The target is a DUF2383 domain-containing protein from Microbulbifer, or possibly one domain of it. The binding site combines strand residues, including aromatic F4 and W70, with a neighboring helix and the stretch from S118 to S121.

Target sequence: MKTFKQAHEVLKAAQKFHLDMAGVYQQLLENAQDNRTQLLLKHLHEHELRMANNLKNYGAVAEQKVMQTWLQYTHEESAGELVQKLYLSDKPSIDEINKLGQEVDRYFSELYHAVYGSIESAEVKEVFENLKHIQDKERITLSMATNSLWDM

Starting 63-residue helical minibinder: MTKEEAYERLKELSKGDEDLEEVVSDIIEQNALTEEALEDFITEIVEDGGEYIKEAKESAKNN

Co-folded model of the target and the binder:
């Protein structure tokens, strides 16, 4: 279903999704028993918190005219719905947790791509280019932090 | 349709609904959406009376 929201509402929805995912990783972390799984979940948890904070900070300094722009919005899936459809085991493996992280990343890539595709204004397009850049930079940071887990 | 044709259609469809008129006025002034997105906006008003759009406007006011 397609609908329309102002840009600040899109950013708030994205921020909420990241905070909800941080909660998911925290809950999984509380139940994890092995060191490698705990470290991966900690990195994912911190990644989601940084992304939520990045969106908050971007929204706070963005021009209000841009933030009040009406955008086409197609992504109504909640964090809970995304997690549920993956059918994670009670004690998810490192591979299952990585898959969850990849699905969250794909969700945002698809969201930003779709919104960008409905926009002609260069000024508004720049917002979604910046959000993609923030996502890419954070993906690199996360990858560097998790590479030490790979001693197999 | 052209953007100009879409804007005229939106003005006609929103007439008499103050909340929808405000959103349409913003969209026209902003001129940020593609023709395809404007056609989807028209379709949503025609099929659904713009109820989700008005809900989004109300949510934005509360923030």
């Amino acid at each position: 279903m397609k609908t329309f929201k102002q840009a600040h509402e899109v950013l708030k929805a994205a921020q909420k999704f990241h905070l909800d995912m941080a909660g998911v990783y925290q809950q999984l972390l509380e139940n994890a028993q092995d060191n490698r799984t705990q470290l991966l979940l900690k990195h994912l948890h911190e990644h989601e918190l940084r992304m939520a904070n990045n969106l908050k900070n971007y929204g706070a300094v963005a021009e209000q005219k841009v933030m009040q722009t009406w955008l086409q919005y197609t992504h109504e899936e909640s964090a809970g719905e995304l997690v549920q459809k993956l059918y994670l085991s009670d004690k998810p493996s490192i591979d299952e947790i990585n898959k969850l992280g990849q699905e969250v990343d794909r969700y945002f890539s698809e969201l930003y791509h779709a919104v960008y595709g409905s926009i002609e204004s260069a000024e508004v397009k720049e917002v979604f280019e910046n959000l993609k850049h923030i996502q890419d930079k954070e993906r690199i940071t996360l990858s560097m932090a998790t590479n030490s887990l790979w001693d197999m | 349709m052209t953007k100009e044709e879409a804007y005229e259609r939106l003005k006609e469809l929103s007439k008499g609904d103050e909340d929808l008129e405000e959103v349409v006025s913003d969209i026209i002034e902003q001129n940020a959406l593609t023709e395809e997105a404007l056609e989807d906006f028209i379709t949503e008003i025609v099929e659904d009376g713009g109820e989700y759009i008005k809900e989004a406007k109300e949510s934005a006011k509360n923030n």

Every structure and binding effect here, however plausible, is computed rather than measured. Each design adds substitutions to the best binder so far, called the reference. Substitutions are always in the binder and come in groups, so their individual effects can only be inferred.

## Design 1

We change Q to T at position 30 and N to R at position 63. Q30 hydrogen-bonds to the target backbone at Q68 and W70, while terminal N63 hydrogen-bonds to target E9 and K12. The predicted effect on binding is unfavorable. R63 forms a salt bridge with target E9, but T30 only grazes target T69, probably too short to reach the backbone.

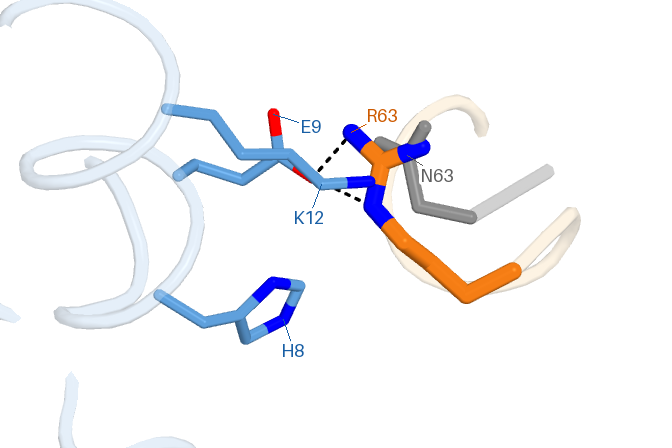
N to R at position 63 near target H8, E9 and K12, with the old side chain gray, the new orange and target residues blue. Only one of the repeated predictions is pictured each time, with dashes for its possible hydrogen bonds; only those that persist from model to model count as bonds in the text.

## Design 2

Next come A to E at position 37 and S to I at position 59. A37, in helix 3, brushes target F4, Q72 and S118; S59, in helix 4, brushes target E9. The prediction is sharply reduced binding. No reliable complex emerges, perhaps because a lightly touching residue can still lack room to grow.

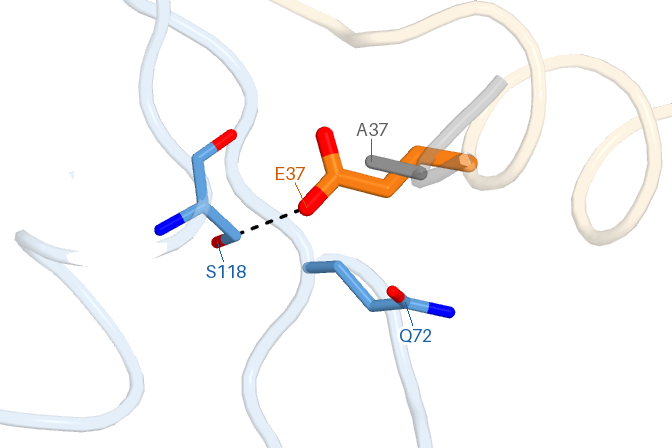
A to E at position 37 near target Q72 and S118.

## Design 3

This design combines Q to N at position 30, L to M at position 33 and A to E at position 37. Q30 bonds to the target backbone, loop residue L33 rests on target F4, and A37 makes glancing contact. Predicted affinity falls steeply, and the binder's placement is uncertain. Asparagine keeps glutamine's amide but may lack its reach.

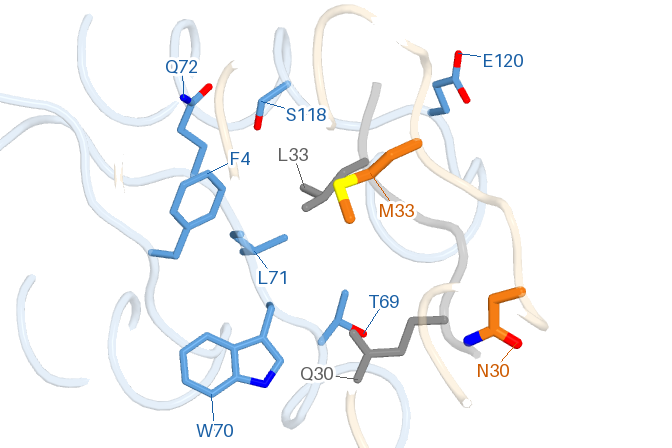
L to M at position 33 and Q to N at position 30, overlaid on the earlier pose near target F4, T69 and W70.

## Design 4

In helix 3, we change F to M at position 41 and E to M at position 44. F41 lies against target F4, while E44 skims target K2, T3 and F4. The modelled binder engages the target more tightly than the reference does. M41 retains the F4 contact, and M44 settles against target K2, T3 and F4, which plausibly suit a flexible nonpolar chain better than a carboxylate. This becomes the reference.

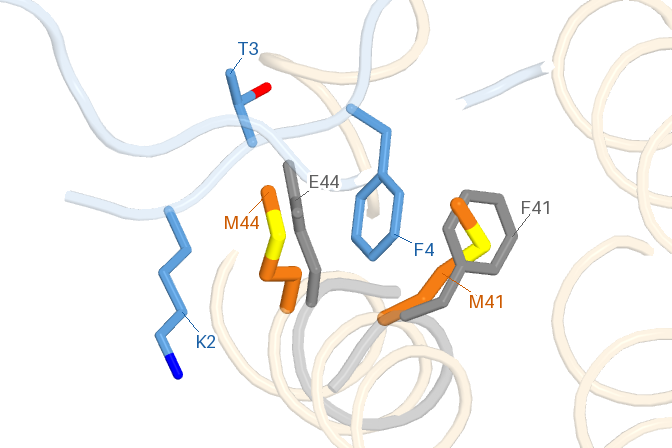
E to M at position 44 and F to M at position 41 near target K2, T3 and F4.

## Design 5

We try D to Q at position 26, L to I at position 33 and K to M at position 57. D26, in helix 2, grazes target W70, K57 leans on it, and L33 contacts target F4 and L71. The computed call is a gain in binding. Q26 hydrogen-bonds to W70 and rests against it, likely helped by its extra length. I33 keeps only L71, M57 scarcely meets W70, and binder A60 gains target Q6, E9 and W70. All three substitutions carry forward.

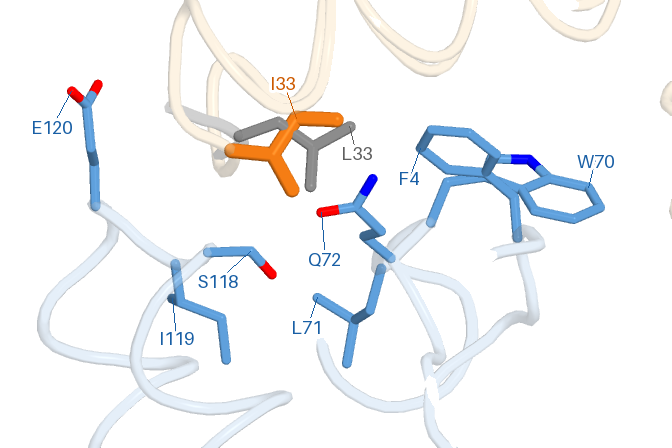
L to I at position 33 near target F4, W70 and L71.

## Design 6

The substitutions are Q to G at position 30 and A to M at position 37. Q30 holds the target backbone, and A37 now sits against target Q72. The predicted effect is strongly unfavorable, with no dependable binding arrangement. Glycine removes the bonding amide and may loosen helix 2, while methionine may crowd Q72.

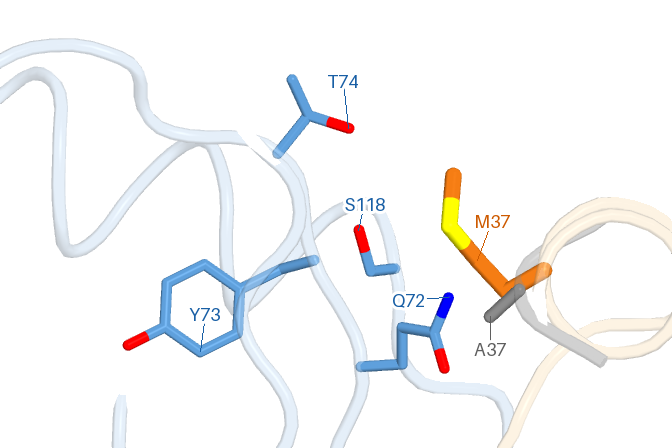
A to M at position 37 near target Q72 and S118.

## Design 7

Consider A to H at position 37, Y to R at position 52 and S to Y at position 59. A37 contacts target Q72, Y52 has no consistent partner, and S59 hydrogen-bonds to target E9. The prediction is much weaker binding. The complex is poorly defined, though bulky rings replacing small side chains could be responsible.

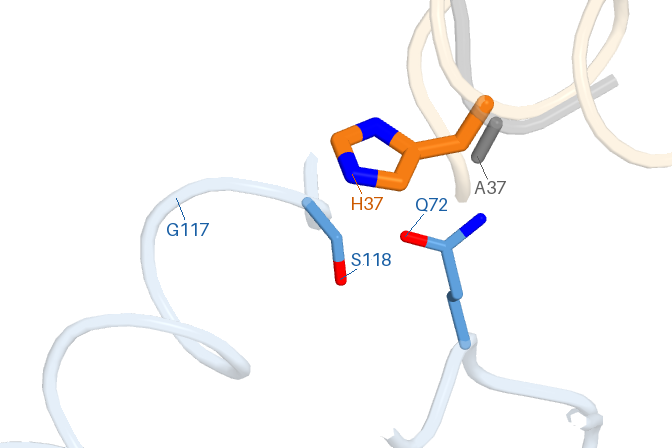
A to H at position 37 near target Q72, G117 and S118.

## Design 8

We change Q to N at position 26 and D to Q at position 40. Q26 bonds to target W70; D40, in helix 3, forms a salt bridge with target K2 and a hydrogen bond with target Q72. Predicted affinity is greatly reduced. N26 only brushes W70, and neutral Q40 loses both bonds, suggesting that reach and charge matter here.

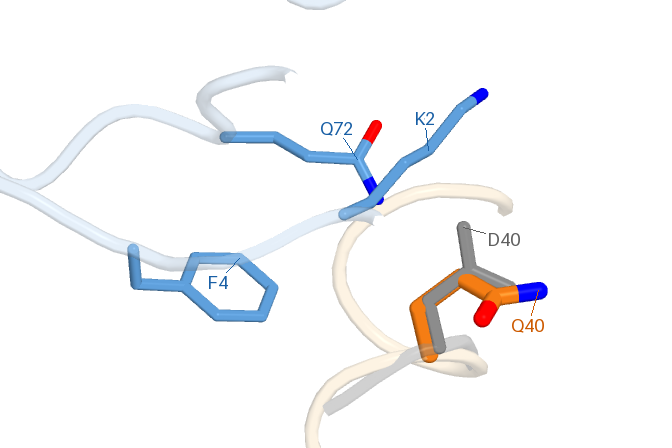
D to Q at position 40 near target K2, F4 and Q72.

## Design 9

Here we make Q to V at position 30, A to L at position 56 and A to N at position 60. Q30 bonds to the target backbone, while both helix 4 alanines lie against target W70. This binder is expected to engage far less tightly than the reference, and its position is unresolved. Valine's side chain cannot hydrogen-bond, and the other replacements may overfill a close fit.

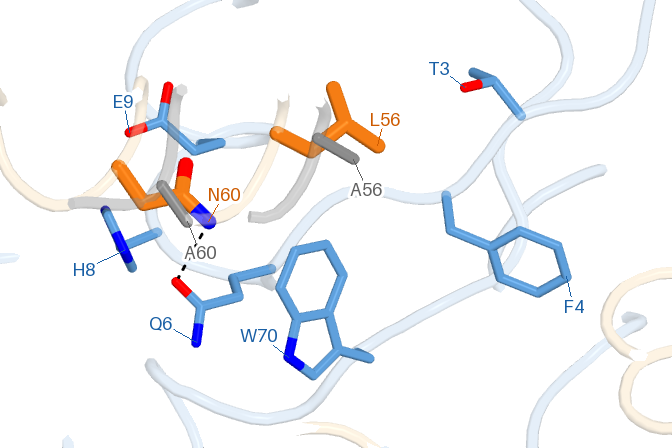
A to N at position 60 and A to L at position 56 near target F4, Q6 and W70.

## Design 10

In the loop, we change I to V at position 33 and T to L at position 34. I33 contacts target L71; T34 touches target S118 and E120 and pairs backbones with S118. The computed call is a large loss, without a trustworthy complex. Altering both side chains may disturb the loop shape needed for pairing.

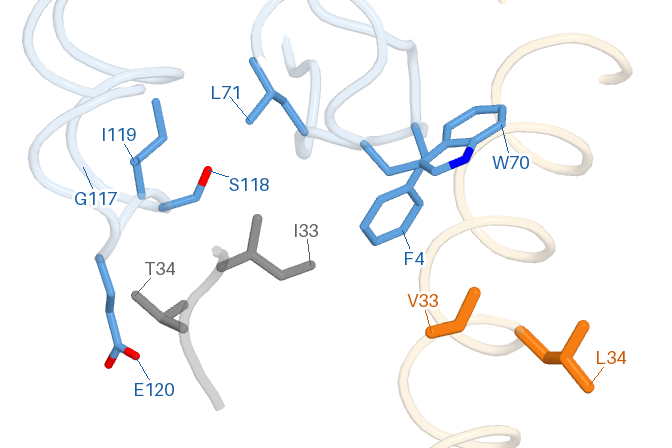
T to L at position 34 and I to V at position 33, overlaid on the earlier pose near target L71, S118 and E120.

## Design 11

We combine M to L at position 41, I to G at position 53 and A to S at position 56. M41 and I53 contact target F4, and A56 contacts target W70. The predicted effect on binding is unfavorable. L41 keeps F4, and S56 trades W70 for a hydrogen bond to target T3. G53 loses contact, so reduced nonpolar cover over F4 is a likely cost.

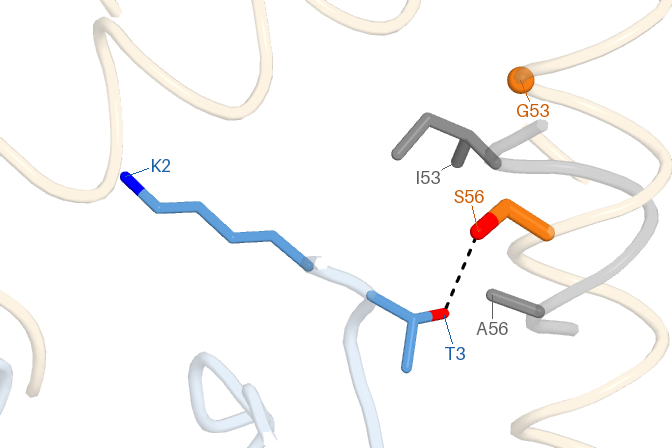
A to S at position 56 and I to G at position 53 near target K2 and T3, with the old binder overlaid on the new pose.

## Design 12

Next are I to L at position 33, K to E at position 54 and S to I at position 59. I33 touches target L71, K54 has no regular partner, and S59 bonds to target E9. The prediction is reduced binding. L33 regains target F4, but neither E54 nor I59 holds a contact, and binder A60 loses target Q6 and E9. Helix 4 may be less well anchored.

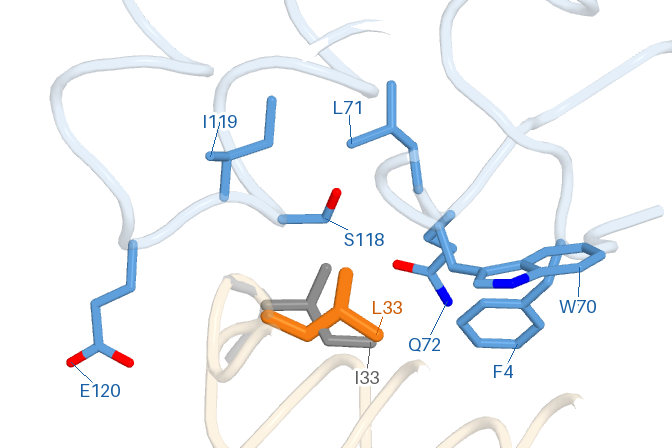
I to L at position 33 near target F4 and L71.

## Design 13

We try Q to R at position 26, I to K at position 33 and E to D at position 35. Q26 bonds to target W70, I33 meets target L71, and E35 grazes target E120. Predicted affinity drops sharply, and no clear binding mode remains. Positive charges may sit poorly beside hydrophobic W70 and L71.

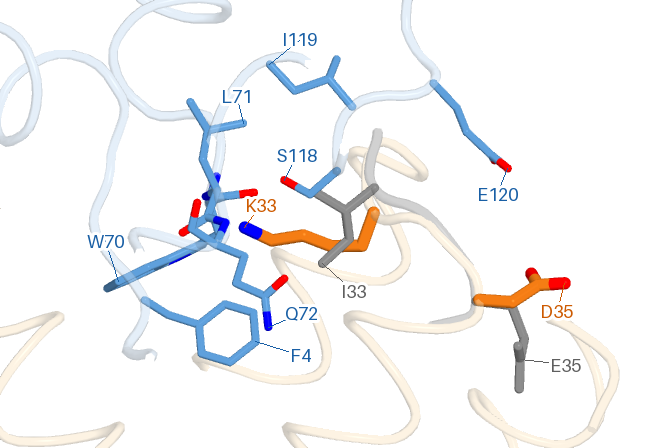
I to K at position 33 and E to D at position 35, overlaid on the earlier pose near target L71 and E120.

## Design 14

This design has A to L at position 37, D to V at position 40 and A to P at position 56. A37 and D40 meet target Q72, D40 also pairs with target K2, and A56 touches target W70. The modelled binder engages far less tightly than the reference, with no credible placement. Valine cannot form a salt bridge, leucine may crowd Q72, and proline may kink helix 4.

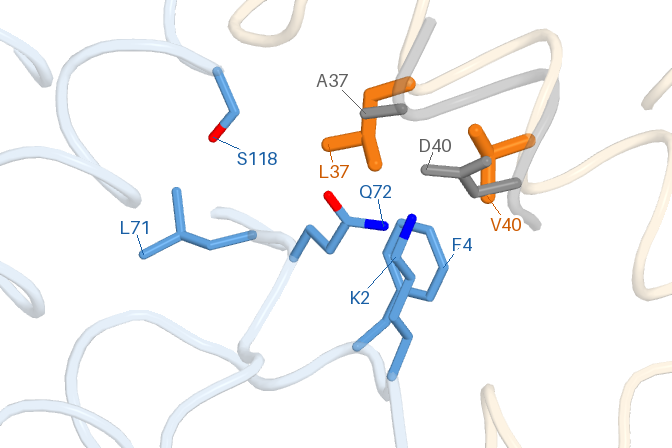
A to L at position 37 and D to V at position 40 near target K2 and Q72.

## Design 15

We change A to E at position 32 and Y to F at position 52. Loop residue A32 pairs its backbone with target E120 and S121, while Y52 lacks a stable contact. The computed call is a large loss. The complex is too uncertain to explain it, although glutamate near target E120 could be repelled.

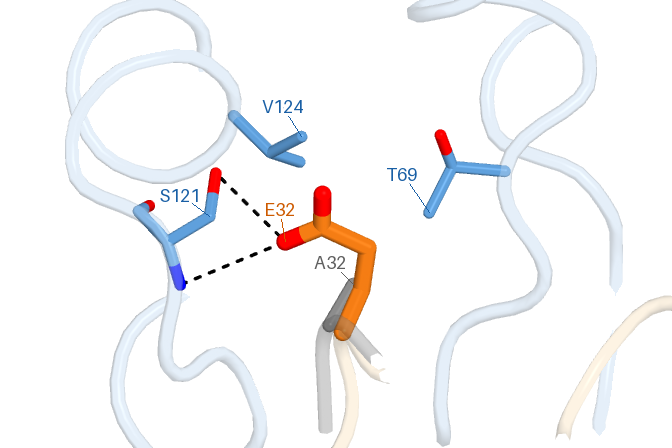
A to E at position 32 near target T69, S121 and V124.

## Design 16

We make M to I at position 41, V to E at position 46 and N to P at position 63. M41 contacts target F4, V46 has no lasting contact, and N63 makes a backbone hydrogen bond with target K12. The predicted effect on binding is favorable. I41 spans target F4 and Q72, P63 rests on target H8, and E46 stays uninvolved. Binder V23 and I27 also reach F4, so better burial of that ring may outweigh D40's lost hydrogen bond to Q72. This becomes the reference.

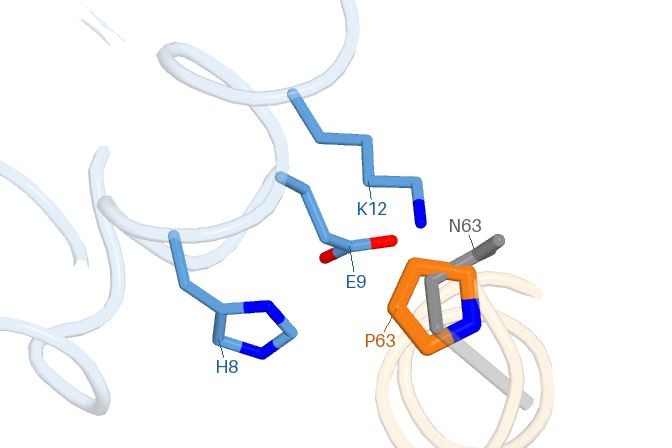
N to P at position 63 near target H8, E9 and K12.

## Design 17

We change V to I at position 23, D to Q at position 40 and A to K at position 60. V23 touches target F4 and W70, D40 pairs with target K2, and A60 meets target Q6, E9 and W70. The prediction is greatly reduced binding, with no convincing complex. Lost charge pairing and crowding are both plausible causes.

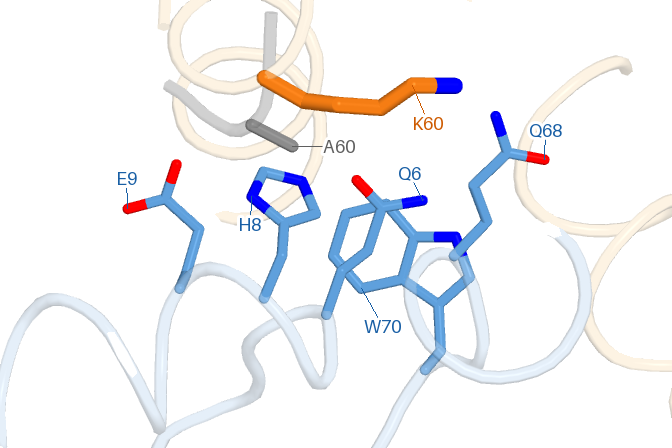
A to K at position 60 near target Q6, E9 and W70.

## What the predictions favor

The best binder is design 16, which includes the substitutions from designs 4 and 5. It has a confidently modelled interface and is predicted to bind far better than the start.

Final sequence: MTKEEAYERLKELSKGDEDLEEVVSQIIEQNAITEEALEDIITMIEEDGGEYIKEAMESAKNP

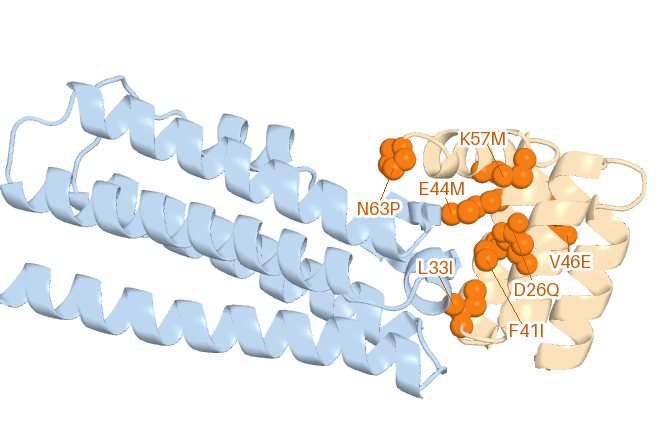
The final complex, with the target pale blue, the binder pale orange and side chains that differ from the start as orange spheres.

The predictions favor nonpolar cover for target F4 and W70, supplied by binder V23, I27, I41, I53 and M57, with I33 against target L71 and M44 against target K2. Around this patch, they favor glutamines at binder positions 26 and 30, long enough to hydrogen-bond to W70 and the nearby target backbone, and an acidic D40 facing target K2. Binder A32 and T34 pair backbones with the target's S118 to S121 stretch, and binder K3 forms a salt bridge with target E120.

Small side chains appear best at binder positions 37, 56 and 60. The predictions discourage enlarging these alanines, shortening the glutamines, neutralizing D40 or adding charge at positions 32 and 33, although each of those changes was tested only alongside others.